User: The target is UPF0235 protein SAMN07250955_101121, from Alphaproteobacteria.

Target sequence: MTTGPIEVRAGHVLLHLKVTPKARKAEIGGLISDAQGRPRLVVKVTAPPDQGKANAAVLAALAARLGLAISRLELVRGTTAREKTVEIEAEPQLIATALGLDVE

Starting binder: MSERERRMFRKARRLTPTLLGLIGWRAEQPGASPASILAVVETFFNMLAPEDRPYVAEVLKRNAGDPLPRDLYFIFARLLREAAARAARQ

Folding the sequences together gives this model.
């Protein structure tokens, strides 16, 4: 179990998330396994889930944490679900380092 | 329209809901004001790669129609001028 929520693809990374909307405080961190055993990065946002507010907050928070232009991130799975996947145009090591994860 | 321009507008259309979501959430929070909404827009545009800014501004201008405050119009105009100046230097 070495890769965690980061899935490396040609030219980009997929980052698998578990999003908690309407949290008391915004934060990124922690891992949880989904029902299929996939590790997901926990992302808490204060925004509600409706009208794209939580999705917007997740993307903005990740872009800021990674130091990336927000245009390099795209929500590709889970638009209406708490289990989400974000496609990121960046090197896997940059993402892992910023999130406190080890890449082997 | 070129293939590059088609890609840039496609990306801009993808990015616009994110800005609208941030605006919508800020508008529901305490202390919401035209100034706080403009700050959200300004922050979002600063998070864009410079080459994306004019395309996002154009998509927002079309889709926002009547709902945008006049102050947002001035922000979009400024960002478009900045993008044009940057392109001229290249």

Reply: Every structure and binding outcome here is a computed prediction, not a measurement.

User: What does M47->T/A49->E/D52->N do to the binder?

Reply: Predicted affinity decreases. In binder helix 2, M47 rests against target A60 and I70 and shares a backbone hydrogen bond with I70; the shorter threonine only grazes target A69 and I70. In helix 3, N52 loses the aspartate's hydrogen bond to target S71. Loop residue E49 now bonds to that serine and meets target A69, but apparently cannot compensate.

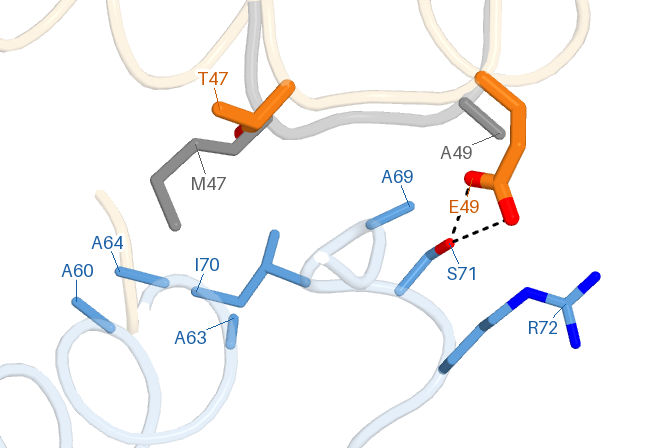
M47->T/A49->E near target A60, A69, I70 and S71, with old side chains gray, new ones orange and target residues blue. Throughout, dashed lines are the polar contacts of just the one model drawn; the text follows the consensus of the predictions, so the two can differ.

User: What about E28->M/F44->W/D52->S?

Reply: This mutant is predicted to bind far more weakly, and no reliable complex emerges. Methionine cannot keep the salt bridge from binder E28, in helix 1, to target K53. Tryptophan may crowd target I70, which F44 meets from helix 2, and serine may fall short of target S71.

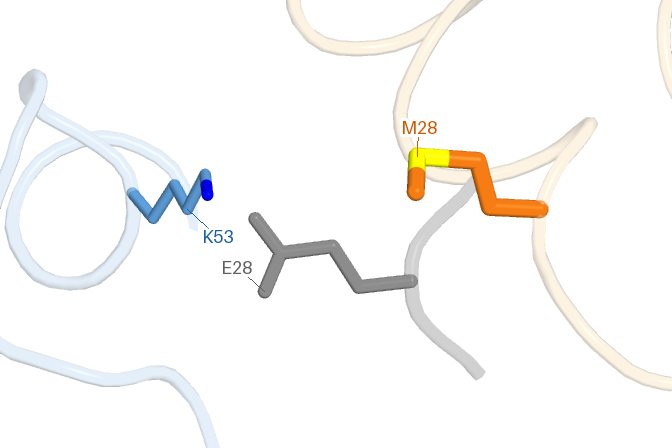
E28->M beside target K53, overlaid on the parent's pose.

User: How does W25->D/P34->A/F74->E fare?

Reply: It is expected to be a much weaker binder, with no dependable placement. In helix 1, W25 lies against target T46, A47, P48 and K53 and hydrogen-bonds to T46. Aspartate is too small to cover that surface. Binder P34 and F74 have no stable target contacts, though replacing them could disturb the fold.

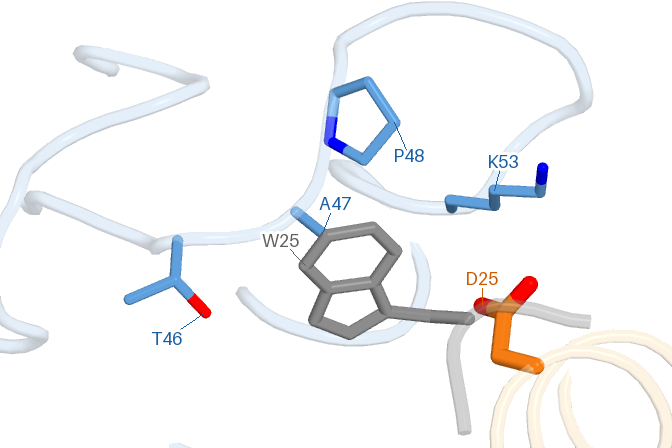
W25->D on the parent's pose, with target T46, A47, P48 and K53.

User: And L15->M/E28->N/A49->L?

Reply: Predicted affinity decreases sharply, and the bound arrangement is uncertain. Binder L15, in helix 1, sits against target I70 and S71, where flexible methionine may fit less snugly. Neutral asparagine gives up the salt bridge to target K53, while leucine adds bulk near target A69 and S71.

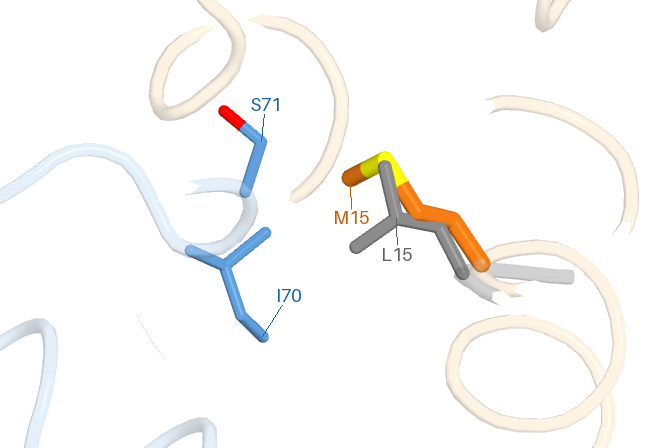
L15->M beside target I70 and S71.

User: What happens with T18->I/W25->N/V41->I?

Reply: Predicted affinity is about unchanged, so the parent sequence stays. In helix 1, isoleucine keeps T18's contact with target A56 and also reaches the hydrophobic L59 and I70. Binder N25 loses target T46, A47 and P48, but still touches K53 and hydrogen-bonds to its backbone. Binder position 41 stays off the interface. A gain at 18 may offset a loss at 25.

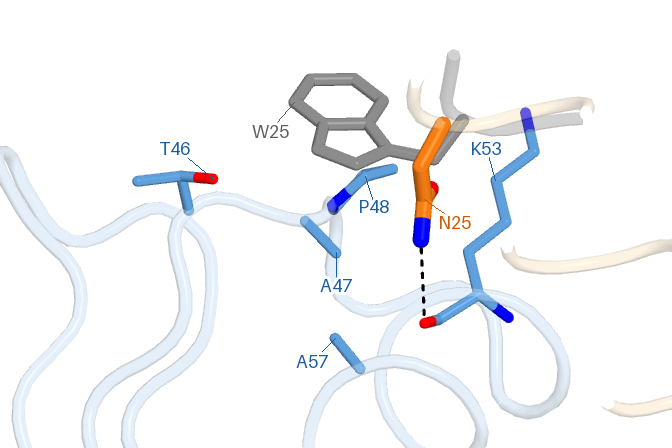
W25->N with target T46, A47, P48 and K53.

User: What does P17->K do alone?

Reply: This mutant is predicted to bind far more tightly and becomes the parent sequence. Neither proline nor lysine at this helix 1 position makes a lasting target contact, so the effect seems indirect. Proline lacks the backbone hydrogen a helix needs, and replacing it may steady the helix that carries much of the interface. Elsewhere, binder K11 now leans on target S71, and binder A49 gains a backbone hydrogen bond to that serine.

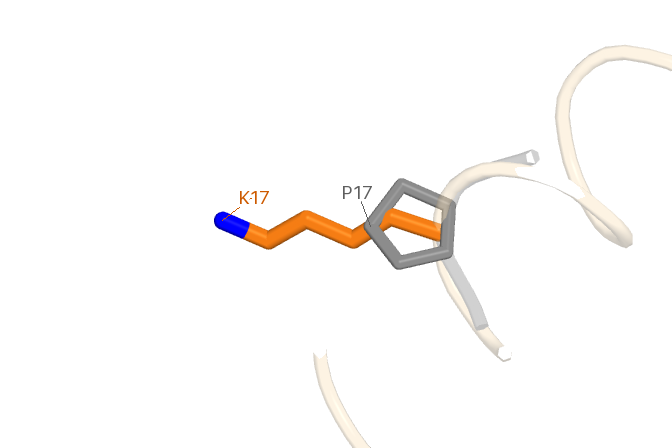
P17->K, with no target residue near enough to draw.

User: On that parent, what about F44->I/M47->Y/D52->Y?

Reply: Predicted affinity drops steeply, leaving no trustworthy complex. Binder F44 and M47 both press against target I70, and a smaller isoleucine beside a rigid tyrosine may not reproduce that fit. Replacing binder D52 also puts its hydrogen bond to target S71 at risk.

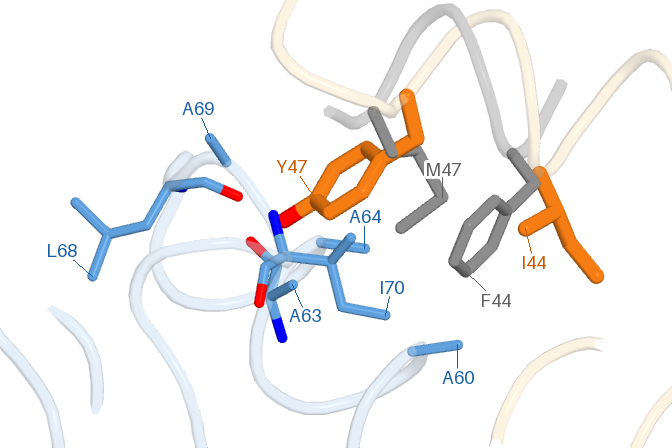
F44->I/M47->Y on the parent's pose, near target A60, A69 and I70.

User: How does R14->N/W25->D/D52->Y compare?

Reply: It is expected to be a far weaker binder. In helix 1, R14 forms a salt bridge with target E74 and a hydrogen bond to the target L73 backbone; asparagine manages only a hydrogen bond to E74. Binder D25 loses target T46 and P48, and binder Y52 touches target S71 without the former hydrogen bond. Packing also lapses between binder E28 and target K53, and between binder M47 and target A60. New salt bridges from binder R10 and K11 to target E74 and E89, and binder T18 reaching target L59, do not make up the difference.

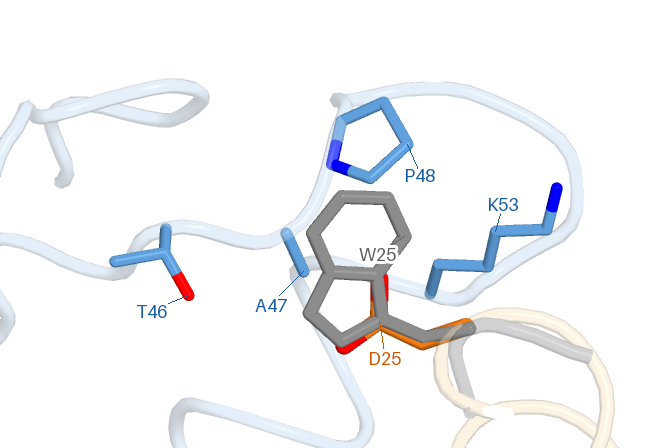
W25->D among target T46, A47, P48 and K53.

User: And R14->Y/W25->H/M47->L?

Reply: The mutant is predicted to bind much more weakly, and its placement is unresolved. Tyrosine lacks the charge to pair with target E74, histidine offers the target's T46 loop a smaller ring, and branched leucine may sit differently against target A60 and I70. Their effects cannot be separated.

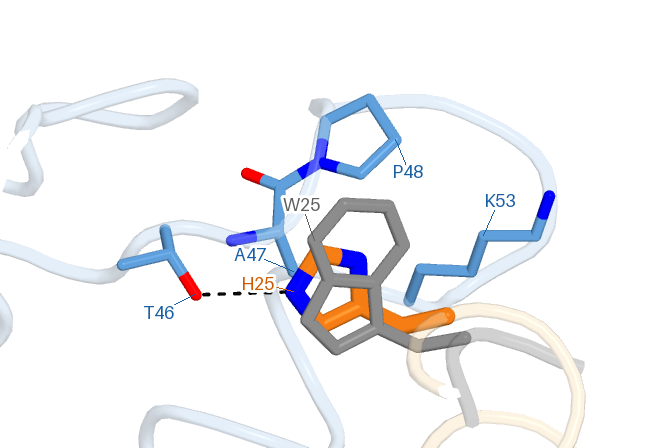
W25->H beside target T46, A47, P48 and K53.

User: What comes of W25->Q/A49->N/D52->E?

Reply: Predicted affinity decreases greatly. Binder Q25 keeps the hydrogen bond to target T46 but no longer covers T46 or P48. Target S71 loses its bond to the binder's A49 backbone and its contact with binder K11, although binder E52 still bonds to it and binder R14 gains a bond to its backbone. These modest shifts only partly explain so large a drop.

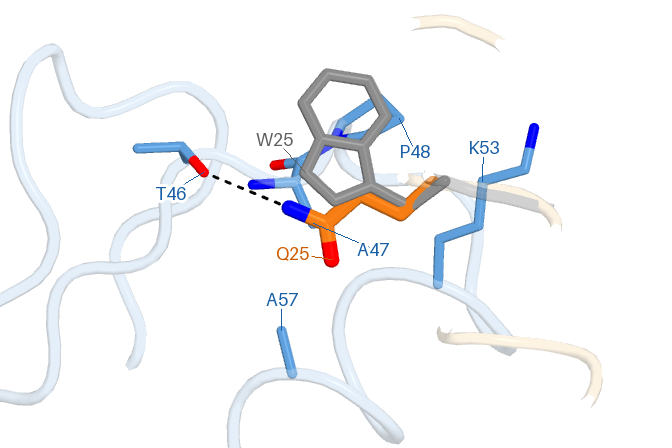
W25->Q with target T46, A47, P48 and K53.

User: What about G24->A/W25->D/L60->F?

Reply: A much weaker binder is expected, with no clear bound position. Aspartate again removes the broad ring facing the target's T46 loop. Binder G24 only brushes target K53, and binder L60, in helix 3, has no consistent target contact, so their roles are unclear.

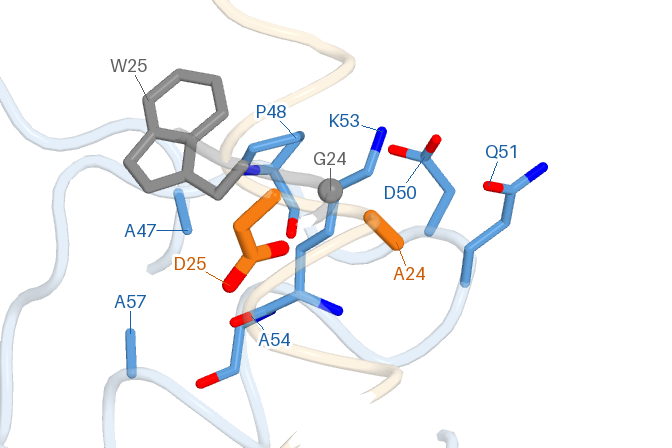
G24->A/W25->D on the parent's pose, near target A47, P48, D50 and K53.

User: How does L22->F/E28->L/F44->E turn out?

Reply: It is predicted to bind far more weakly, and the new contacts cannot be trusted. Binder L22, in helix 1, lies on target A56 and A60, where phenylalanine may be too bulky. Leucine at 28 cannot form the salt bridge to target K53, and glutamate at 44 would put a charge against the target's hydrophobic I70.

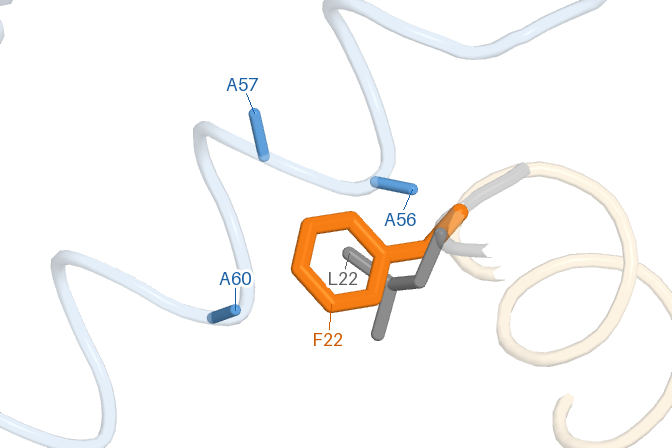
L22->F overlaid on the parent's pose, with target A56, A57 and A60.

User: And R14->K/E28->Y/L48->F?

Reply: Predicted affinity falls sharply, without a reliable complex. Lysine keeps the charge but lacks arginine's branched tip, which may be needed to engage target L73 and E74 together. Tyrosine removes the charge facing target K53, and phenylalanine enlarges a binder loop residue that only skims target A69, I70 and S71.

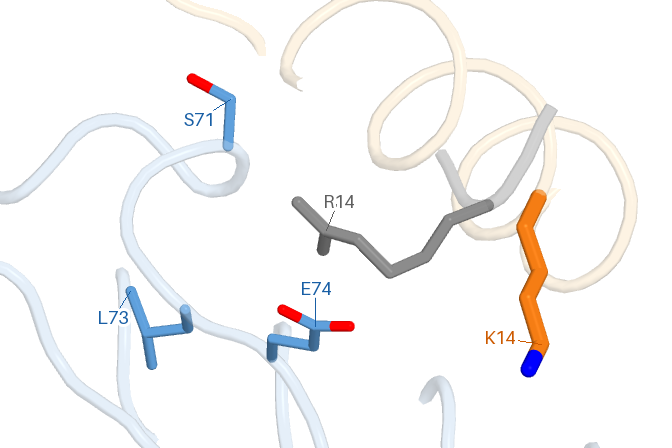
R14->K near target S71, L73 and E74.

User: What does K11->R/W25->H/R62->Q do?

Reply: Predicted affinity increases, and all three edits enter the parent sequence. In helix 1, R11 exchanges lysine's contact with target S71 for a salt bridge to target E89. Binder H25 covers less than tryptophan but keeps the hydrogen bond to target T46 and the packing against A47 and K53. Binder position 62, in helix 3, stays off the interface. The salt bridge plausibly helps, though no mutant isolates it.

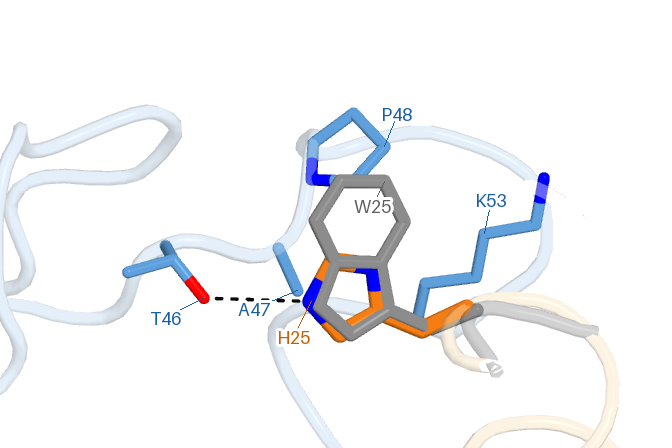
W25->H with target T46, A47, P48 and K53.

User: From there, what about R11->M/L15->Y/T18->S?

Reply: This is expected to be a far weaker binder, with no settled placement. Methionine cannot keep the salt bridge to target E89, tyrosine may crowd target I70 and S71, and serine lacks the methyl group that probably helps binder T18 fit against target A56.

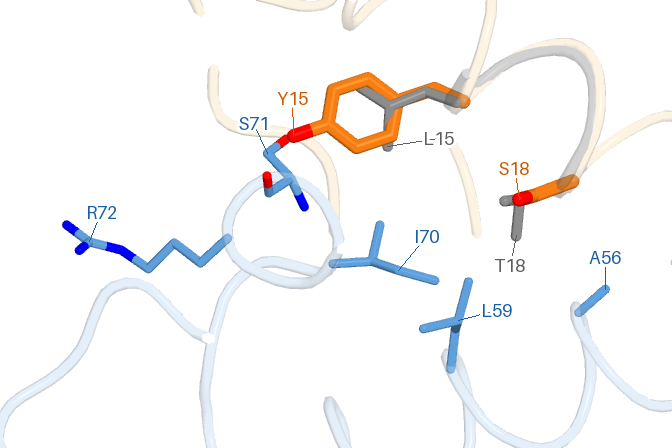
L15->Y/T18->S on the parent's pose, near target A56, L59, I70 and S71.

User: And T18->W alone?

Reply: It is predicted to bind much more weakly. No dependable complex shows why, but binder T18 sits against target A56, and isoleucine is accommodated there in an earlier mutant. Tryptophan's size is therefore a likelier problem than its hydrophobicity.

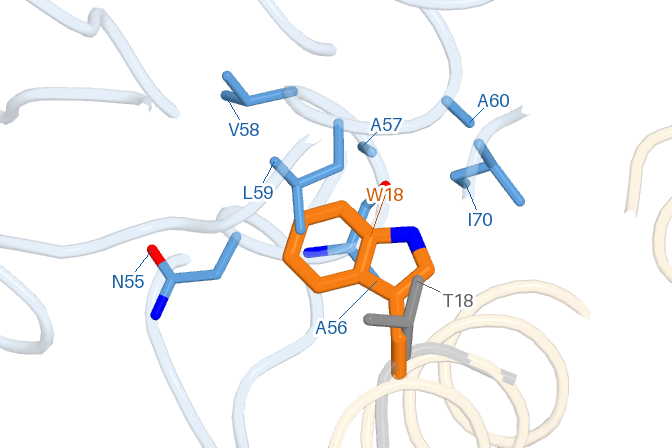
T18->W on the parent's pose, with target A56, L59, A60 and I70.

User: Which design is best overall, and what does this target want?

Reply: The best carries K11->R/P17->K/W25->H/R62->Q. It is predicted to bind far more tightly than the starting binder, with a confidently modelled interface.

Final sequence: MSERERRMFRRARRLTKTLLGLIGHRAEQPGASPASILAVVETFFNMLAPEDRPYVAEVLKQNAGDPLPRDLYFIFARLLREAAARAARQ

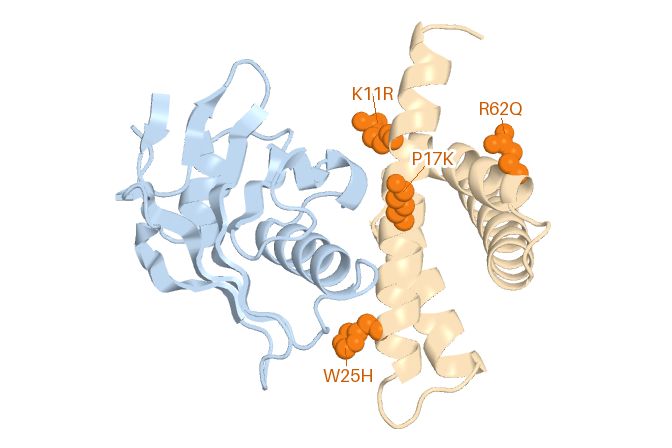
The final complex, with the target pale blue, the binder pale orange and side chains that differ from the start as orange spheres.

The predictions favor a binder whose helix 1 has lysine rather than proline at 17, the only gain traced to a single edit. At the center, they favor close, mostly hydrophobic packing from binder L15, T18, L22, F44 and M47 over target A56, A60 and I70.

Around that patch, the favored design pairs opposite charges: binder R11 with target E89, binder R14 with target E74, and binder E28 with target K53. Binder D52 and the A49 backbone hydrogen-bond to target S71. Position 25 suits a hydrogen-bonding ring, histidine or tryptophan, facing target T46, although asparagine is tolerated in one combination.

The predictions disfavor tryptophan at 18. With less certainty, because these edits come in groups, they also argue against aspartate at 25 and against replacing binder R14, L15, E28, F44, M47 or D52.